# Mutating a minibinder against a Parabacteroides AraC family transcriptional regulator

Target sequence: MSIRYAKSRLSEEEMERNCEKIQSFLRYSDDYKNPNLCIWDISRATGITPAAISQSLNRFLKQNFFDVVNSRRLEEVKRILLSDNTSSFTIESVASDCGFRSRSTFYTAFNKLEGTSPAKWLKVALKTNKANKQIPPGG

Starting minibinder: SEEEAVEELRLVLYFEAKDHPELKRAVMRLIVRGYEKLVREAIRRGDREAAERFIDELENLSEEGAEAARRLRRRLR

Predicted structure:
């Protein structure tokens, strides 16, 4: 009888720690901008095996690797699109710079997260952002 | 074995392909096919725990792998 996969069963506490390491890596590095980022790149950076990464993300966070990476990419896309320095950028060029390989992949991920198109979202978000700038941050 | 074949491809990905995007993608496709086979074999022998572990790994390999994992997960009961 083989117990080869017994070592890949993780406690909930270990899965939580792994997820924290993975999310920290994605937050504090630019590696999510690499369109070819794969689970082995995370494994090398964190010291967590690919099997443990998969189990931790799927079982603890209930997300797959690409959901987690694309969420980080979309966070940055939205930040850039709302910045004061975007007048010369297209939505597609910002998405590409943030690691999306294709227009189709970006639009699918964006719609999954926001429920609307990037252009429509941006129009609404810019109106909201201007309204918020009229209210002092402290107040 | 199928597991050994997948492990050899993982080593290629880890050591040889990391800076070669086309090789990385090609090796990834082979790994996806290997995991699909491992899942089918685990299902056939009734090893639900192994099938679920392989599906979790497959889901995180690539977008193709995630789609395959969704299909295979529906076949588990």

All structures and binding effects described here were computed, not measured.

## 1. K18L

The first mutant, K18L, was predicted to bind far better than the start, which had no reliable pose. Leu18, in a binder loop, lay against the target's Trp40 and Arg44. A nonpolar side chain probably suited the indole ring, and removing lysine's charge may have eased the approach to arginine. This became the running best.

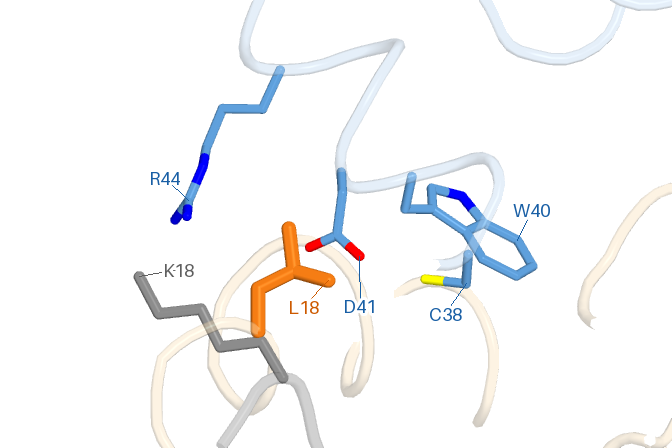
K18L beside target Trp40, Asp41 and Arg44, with the old side chain gray, the new one orange and target residues blue. Each close-up shows one of several predicted models, with close polar atoms joined by dashes; the description keeps to bonds found in a majority of the models.

## 2. L18F + K24N + E63I

L18F + K24N + E63I seemed, by prediction, to bind far less strongly than the running best. The model could no longer place the binder reliably. Besides replacing Leu18, the mutations removed two charged partners: Lys24 had paired with target Asp41, and Glu63 with target Arg73 and Arg101. Their separate effects were unresolved, and none was kept.

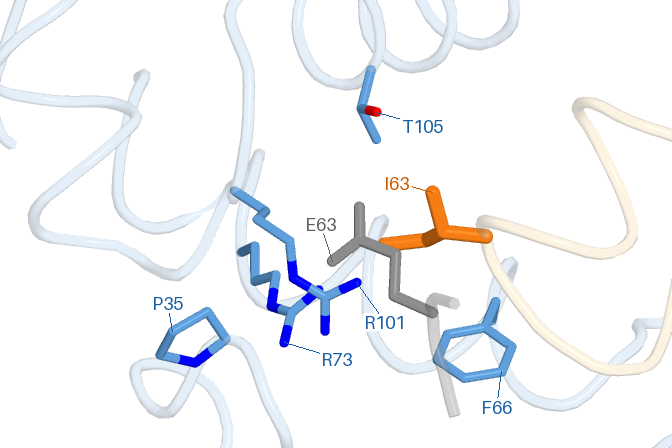
E63I with target Phe66, Arg73 and Arg101.

## 3. R10K + E63Q

In silico, R10K + E63Q raised the expected affinity. Lys10, in binder helix 1, rested on target Trp40 as arginine had. In helix 4, the neutral Gln63 gave up both salt bridges but still lay against target Phe66 and Arg101, and now reached Thr105, which also gained a hydrogen bond from binder Glu67. The salt bridges thus looked dispensable. Both mutations were carried forward, with neither tested alone.

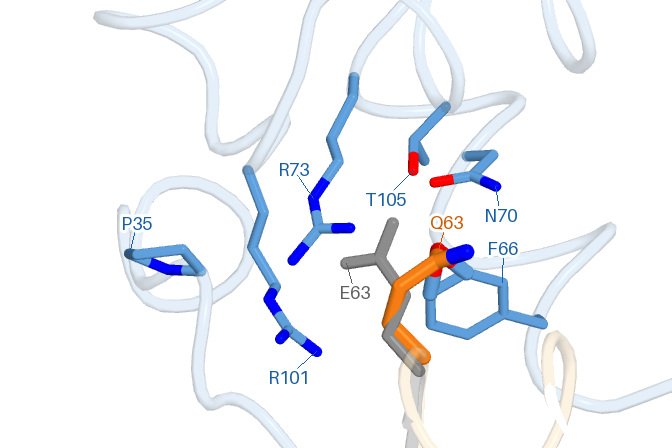
E63Q with target Phe66, Arg73, Arg101 and Thr105.

## 4. K24S

Predicted binding after K24S was far weaker. Lys24, in binder helix 2, had formed a salt bridge with target Asp41 and a hydrogen bond to the backbone of target Asn36. Serine, short and uncharged, made no lasting contact. This single mutation suggested that lysine's reach and charge anchored the helix, and Lys24 stayed.

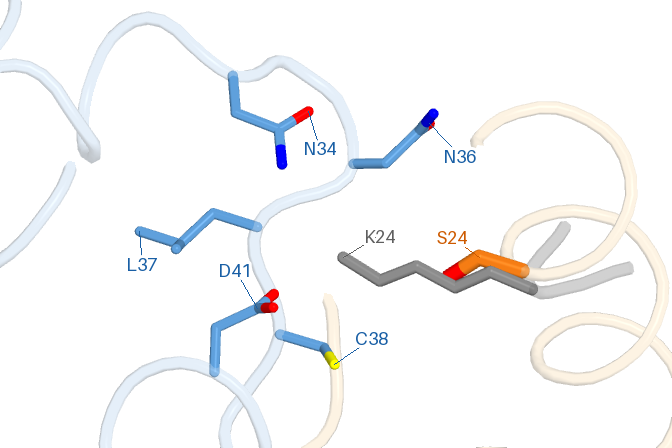
K24S with target Asn36, Cys38 and Asp41.

## 5. R25Q + L61A + S62T

For R25Q + L61A + S62T, the prediction was enhanced binding. At the end of binder helix 3, Ala61 preserved leucine's backbone hydrogen bond with target Ile39 and its contact with Trp40, so a large side chain appeared unnecessary. Gln25 drew back from target Asn36, while the loop residue Thr62, like serine, only grazed the target.

Elsewhere, binder Met28 shifted from target Trp40 to Asn36, and binder Gln63 gained a hydrogen bond to target Asn70. The binder may have settled more favorably as a whole. All three mutations joined the running best.

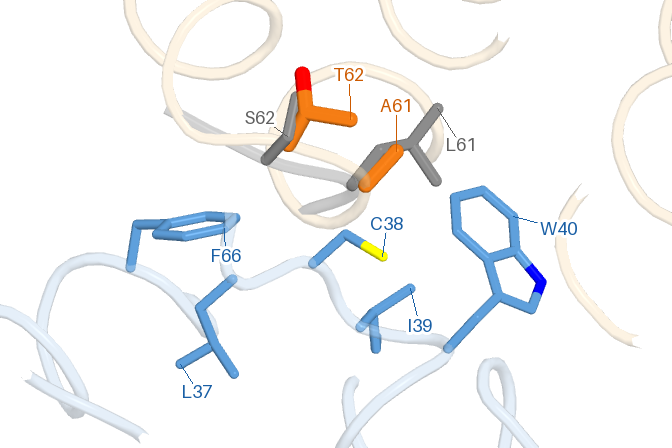
L61A + S62T with target Cys38, Ile39, Trp40 and Phe66.

## 6. N60F + A61N + Q63P

The N60F + A61N + Q63P mutant appeared in the model to bind far less strongly, with no dependable pose. Binder Asn60 had fitted against target Ser54 and Phe65, hydrogen bonding to the latter's backbone, which a phenyl ring cannot do. Asn61 brought a polar group near target Trp40, and Pro63 removed the amide that bonded to target Asn70. Any of these could have mattered, and all were dropped.

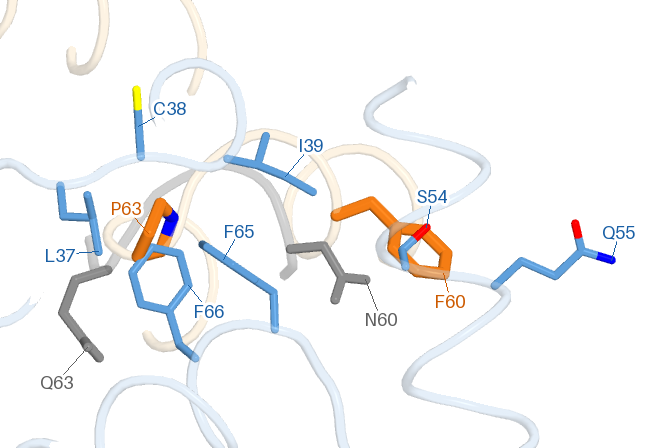
N60F + Q63P laid onto the earlier design's pose, near target Ser54, Phe65 and Phe66.

## 7. N60V + E64V

N60V + E64V was computed to lower affinity sharply, again leaving the pose uncertain. Binder Glu64 had only brushed target Arg101, so the loss of Asn60's hydrogen bond seemed the likelier cause, although the pair was not separated. Neither was kept.

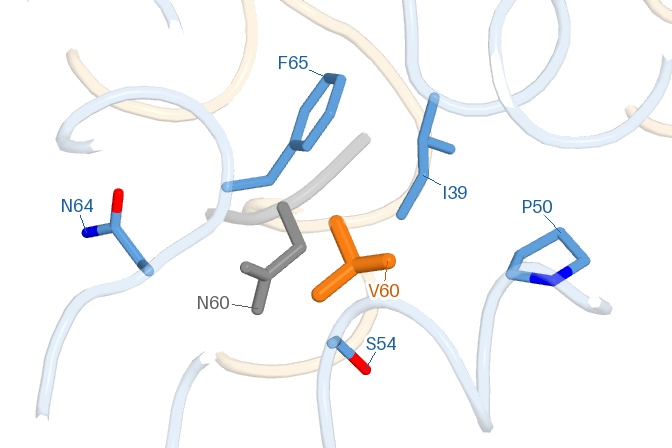
N60V laid onto the earlier design's pose, near target Ile39, Ser54 and Phe65.

## 8. L18I

Modelled binding after L18I was about the same. In the running best, Leu18 touched target Trp40, Asp41 and Arg44, and isoleucine kept the first two. The site apparently accepted either branching pattern in an aliphatic side chain of this size. Leu18 remained.

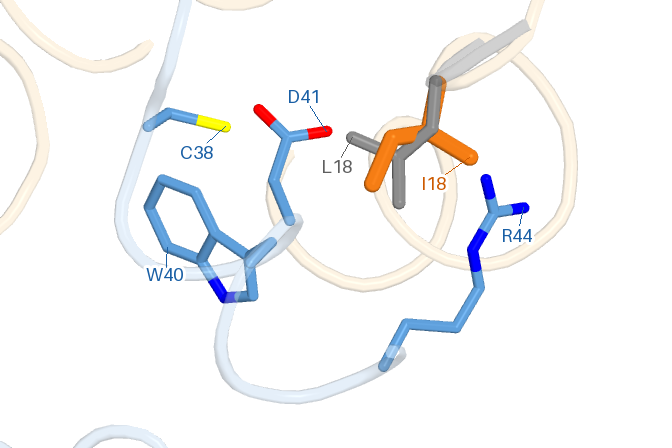
L18I with target Trp40, Asp41 and Arg44.

## 9. L11E + D19S + N60R

The prediction for L11E + D19S + N60R was greatly reduced binding. No reliable pose emerged. Binder Leu11 had made no lasting target contact, Ser19 could not reproduce aspartate's salt bridge with target Arg44, and Arg60 put a long cation where a compact amide had fitted. Suspicion again fell on position 60, without proof, and the mutant was discarded.

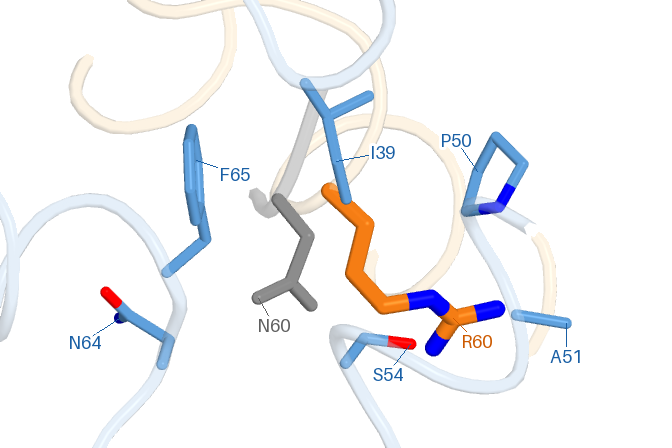
N60R laid onto the earlier design's pose, near target Ile39, Ser54 and Phe65.

## 10. D19F

D19F seemed, by prediction, to bind about as strongly as the running best. This binder loop position traded its salt bridge with target Arg44 for packing against the same residue, and binder Tyr14 gained a backbone hydrogen bond to it. Aromatic rings often sit well against arginine, so these contacts may have offset the lost ion pair. Asp19 was retained.

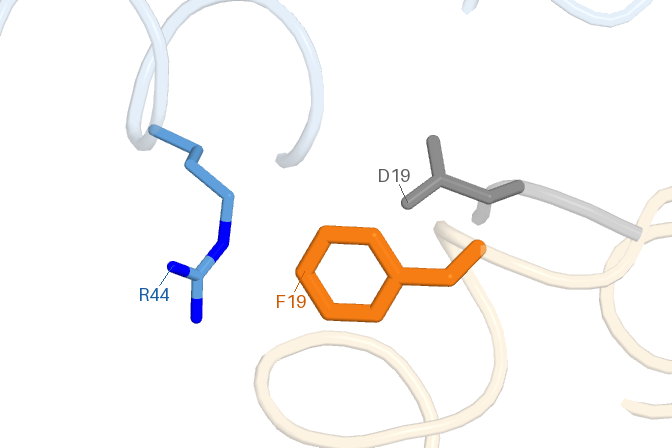
D19F with target Arg44.

## 11. K24R + N60Y

In silico, K24R + N60Y lowered the expected affinity greatly, and the binder had no trustworthy placement. Arginine kept the positive charge that had paired with target Asp41 but changed its geometry. Tyrosine was much bulkier than the asparagine beside target Ser54 and Phe65. Both were dropped, leaving open whether Arg24 alone would be tolerated.

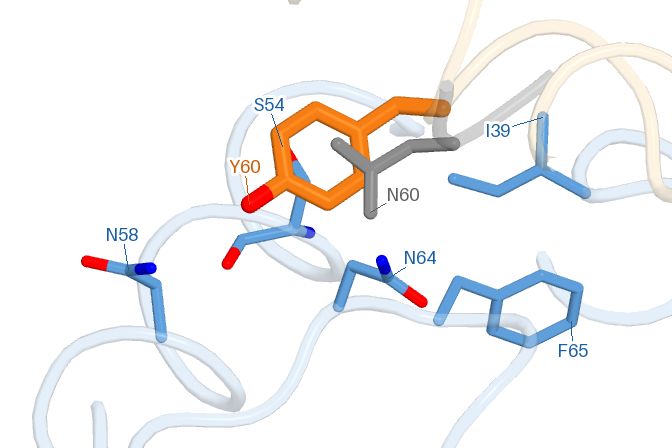
N60Y laid onto the earlier design's pose, near target Ser54, Asn64 and Phe65.

## 12. L18K + E59L

Predicted binding after L18K + E59L was far weaker. Lys18 touched target Arg44 but no longer Trp40 or Asp41, and Leu59, in binder helix 3, lost glutamate's hydrogen bond to target Asn64. Among other shifts, binder Asp19 lost its salt bridge and binder Ile31 left Trp40. The result agreed with the first mutant's preference for leucine at 18, though E59L may have contributed. Neither was kept.

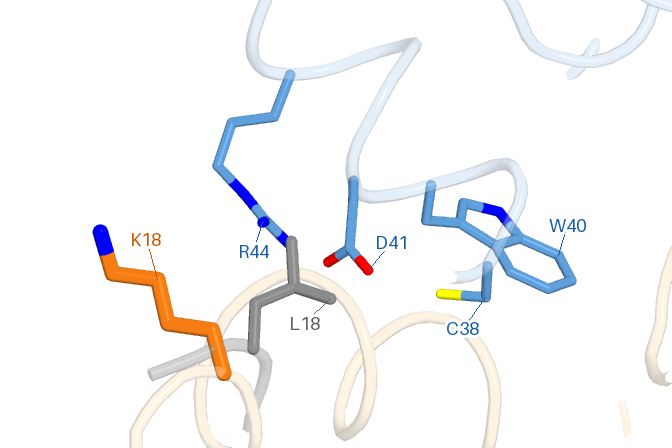
L18K with target Trp40, Asp41 and Arg44.

## 13. L13I

For L13I, the prediction was essentially unchanged binding. Both isomers packed from binder helix 1 against target Trp40, presumably covering a similar amount of its ring. Leu13 stayed.

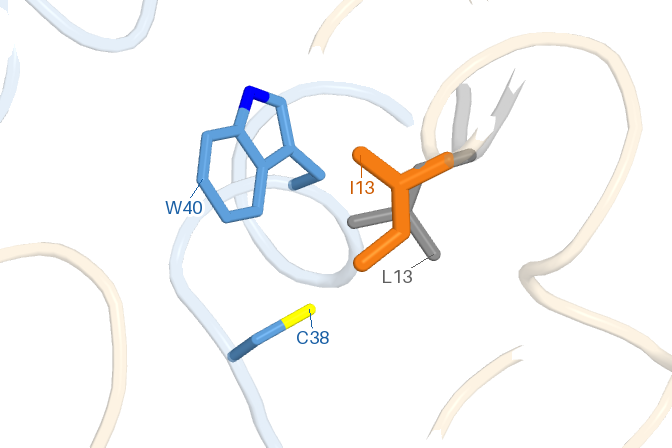
L13I with target Cys38 and Trp40.

## 14. L13Y

The L13Y mutant appeared in the model to bind far less strongly than the running best, and its pose became unreliable. Since leucine and isoleucine both fitted against target Trp40, tyrosine was probably too large, or its hydroxyl too polar, for that space. It was not adopted.

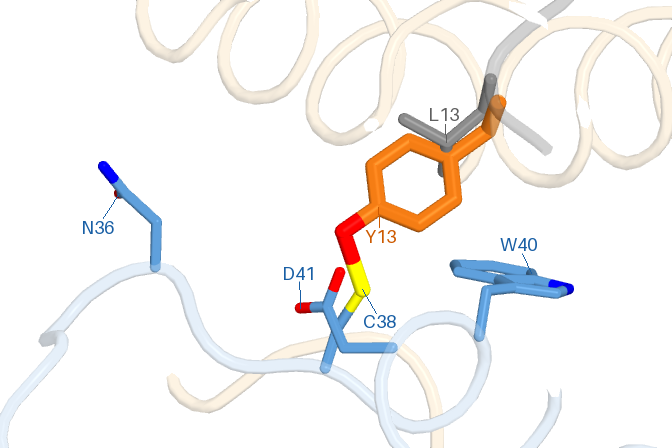
L13Y with target Asn36, Cys38, Trp40 and Asp41.

## 15. E59Q + E67Q

E59Q + E67Q was computed to lower affinity. Gln59 still hydrogen bonded to target Asn64, but Gln67 lost the bond to target Thr105, perhaps because an amide is a weaker acceptor than a carboxylate. Binder Asn60 also exchanged its bond to the target's Phe65 backbone for one to Ser54, and binder Ile31 left Trp40. Both glutamates were retained.

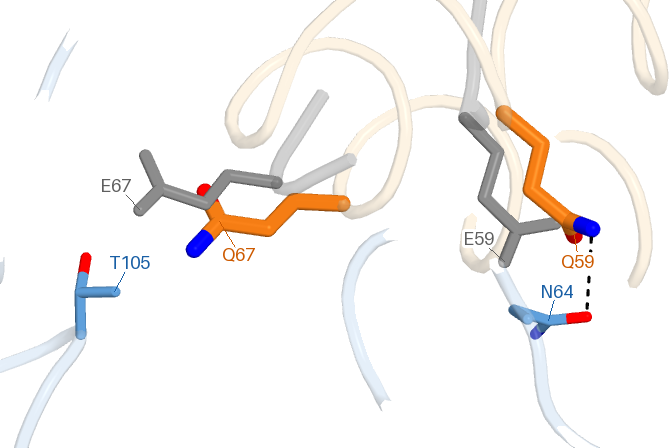
E59Q + E67Q with target Asn64 and Thr105.

## 16. I31T + R70H

Modelled binding after I31T + R70H was weaker. Ile31, in binder helix 2, had leaned on target Trp40, which the smaller, polar threonine scarcely reached. Binder position 70 made no lasting contact with either side chain. Helix 1 contacts also changed: Lys10 and Leu13 left Trp40 as Phe15 moved onto it. Disturbed packing around the tryptophan was a plausible cause, and neither mutation was kept.

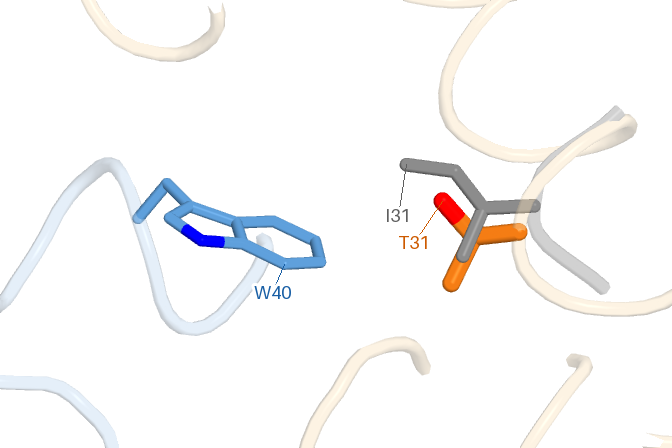
I31T with target Trp40.

## 17. L18E + A61N + Q63P

The prediction for L18E + A61N + Q63P was greatly reduced binding, with no credible pose. Glu18 introduced a charge where leucine had touched target Trp40 and Asp41. A61N and Q63P had also appeared together in the sixth mutant, so that pair could explain both losses, and the effect of Glu18 remained unknown. The mutant was discarded.

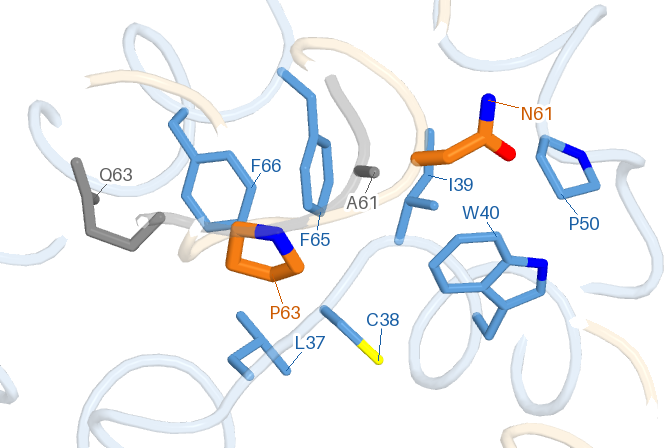
Q63P + A61N laid onto the earlier design's pose, near target Ile39, Trp40 and Phe66.

## The final design and the target's preferences

The best design overall was the fifth mutant, carrying R10K + K18L + R25Q + L61A + S62T + E63Q. It had a confidently modelled interface and was predicted to bind far better than the start.

Final sequence: SEEEAVEELKLVLYFEALDHPELKQAVMRLIVRGYEKLVREAIRRGDREAAERFIDELENATQEGAEAARRLRRRLR

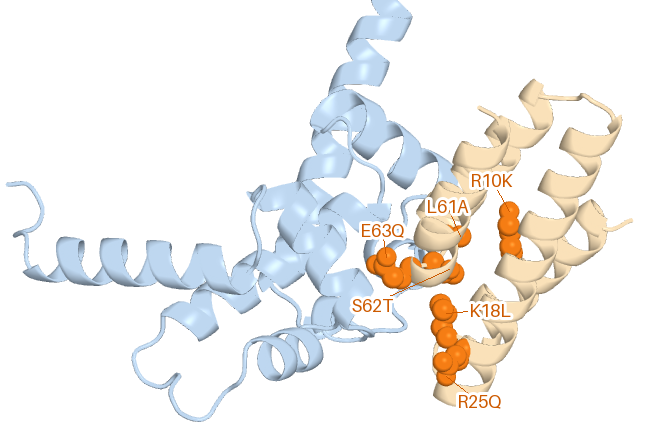
The whole final complex, with the target pale blue, the binder pale orange and side chains that differ from the start as orange spheres.

The predictions favored surrounding target Trp40 with binder Lys10, Leu13, Tyr14, Leu18, Ile31 and Ala61, the last also pairing its backbone with target Ile39. Positions 13 and 18 suited a medium aliphatic side chain, either leucine or isoleucine. Binder Lys24 supplied a long cation for target Asp41 and the Asn36 backbone, whereas position 19 could meet target Arg44 with aspartate or phenylalanine.

Along helices 3 and 4, the favored design offered polar partners: Glu59 for target Asn64, Asn60 for the Phe65 backbone, Gln63 for Asn70 and Glu67 for Thr105. Every mutant replacing Asn60 lost its predicted pose, though each carried other mutations.

The predictions argued most clearly against tyrosine at binder position 13, lysine at 18 and serine at 24. On evidence from combined mutations only, they also discouraged replacing Asn60, putting threonine at 31, neutralizing Glu59 and Glu67 together, and pairing Asn61 with Pro63.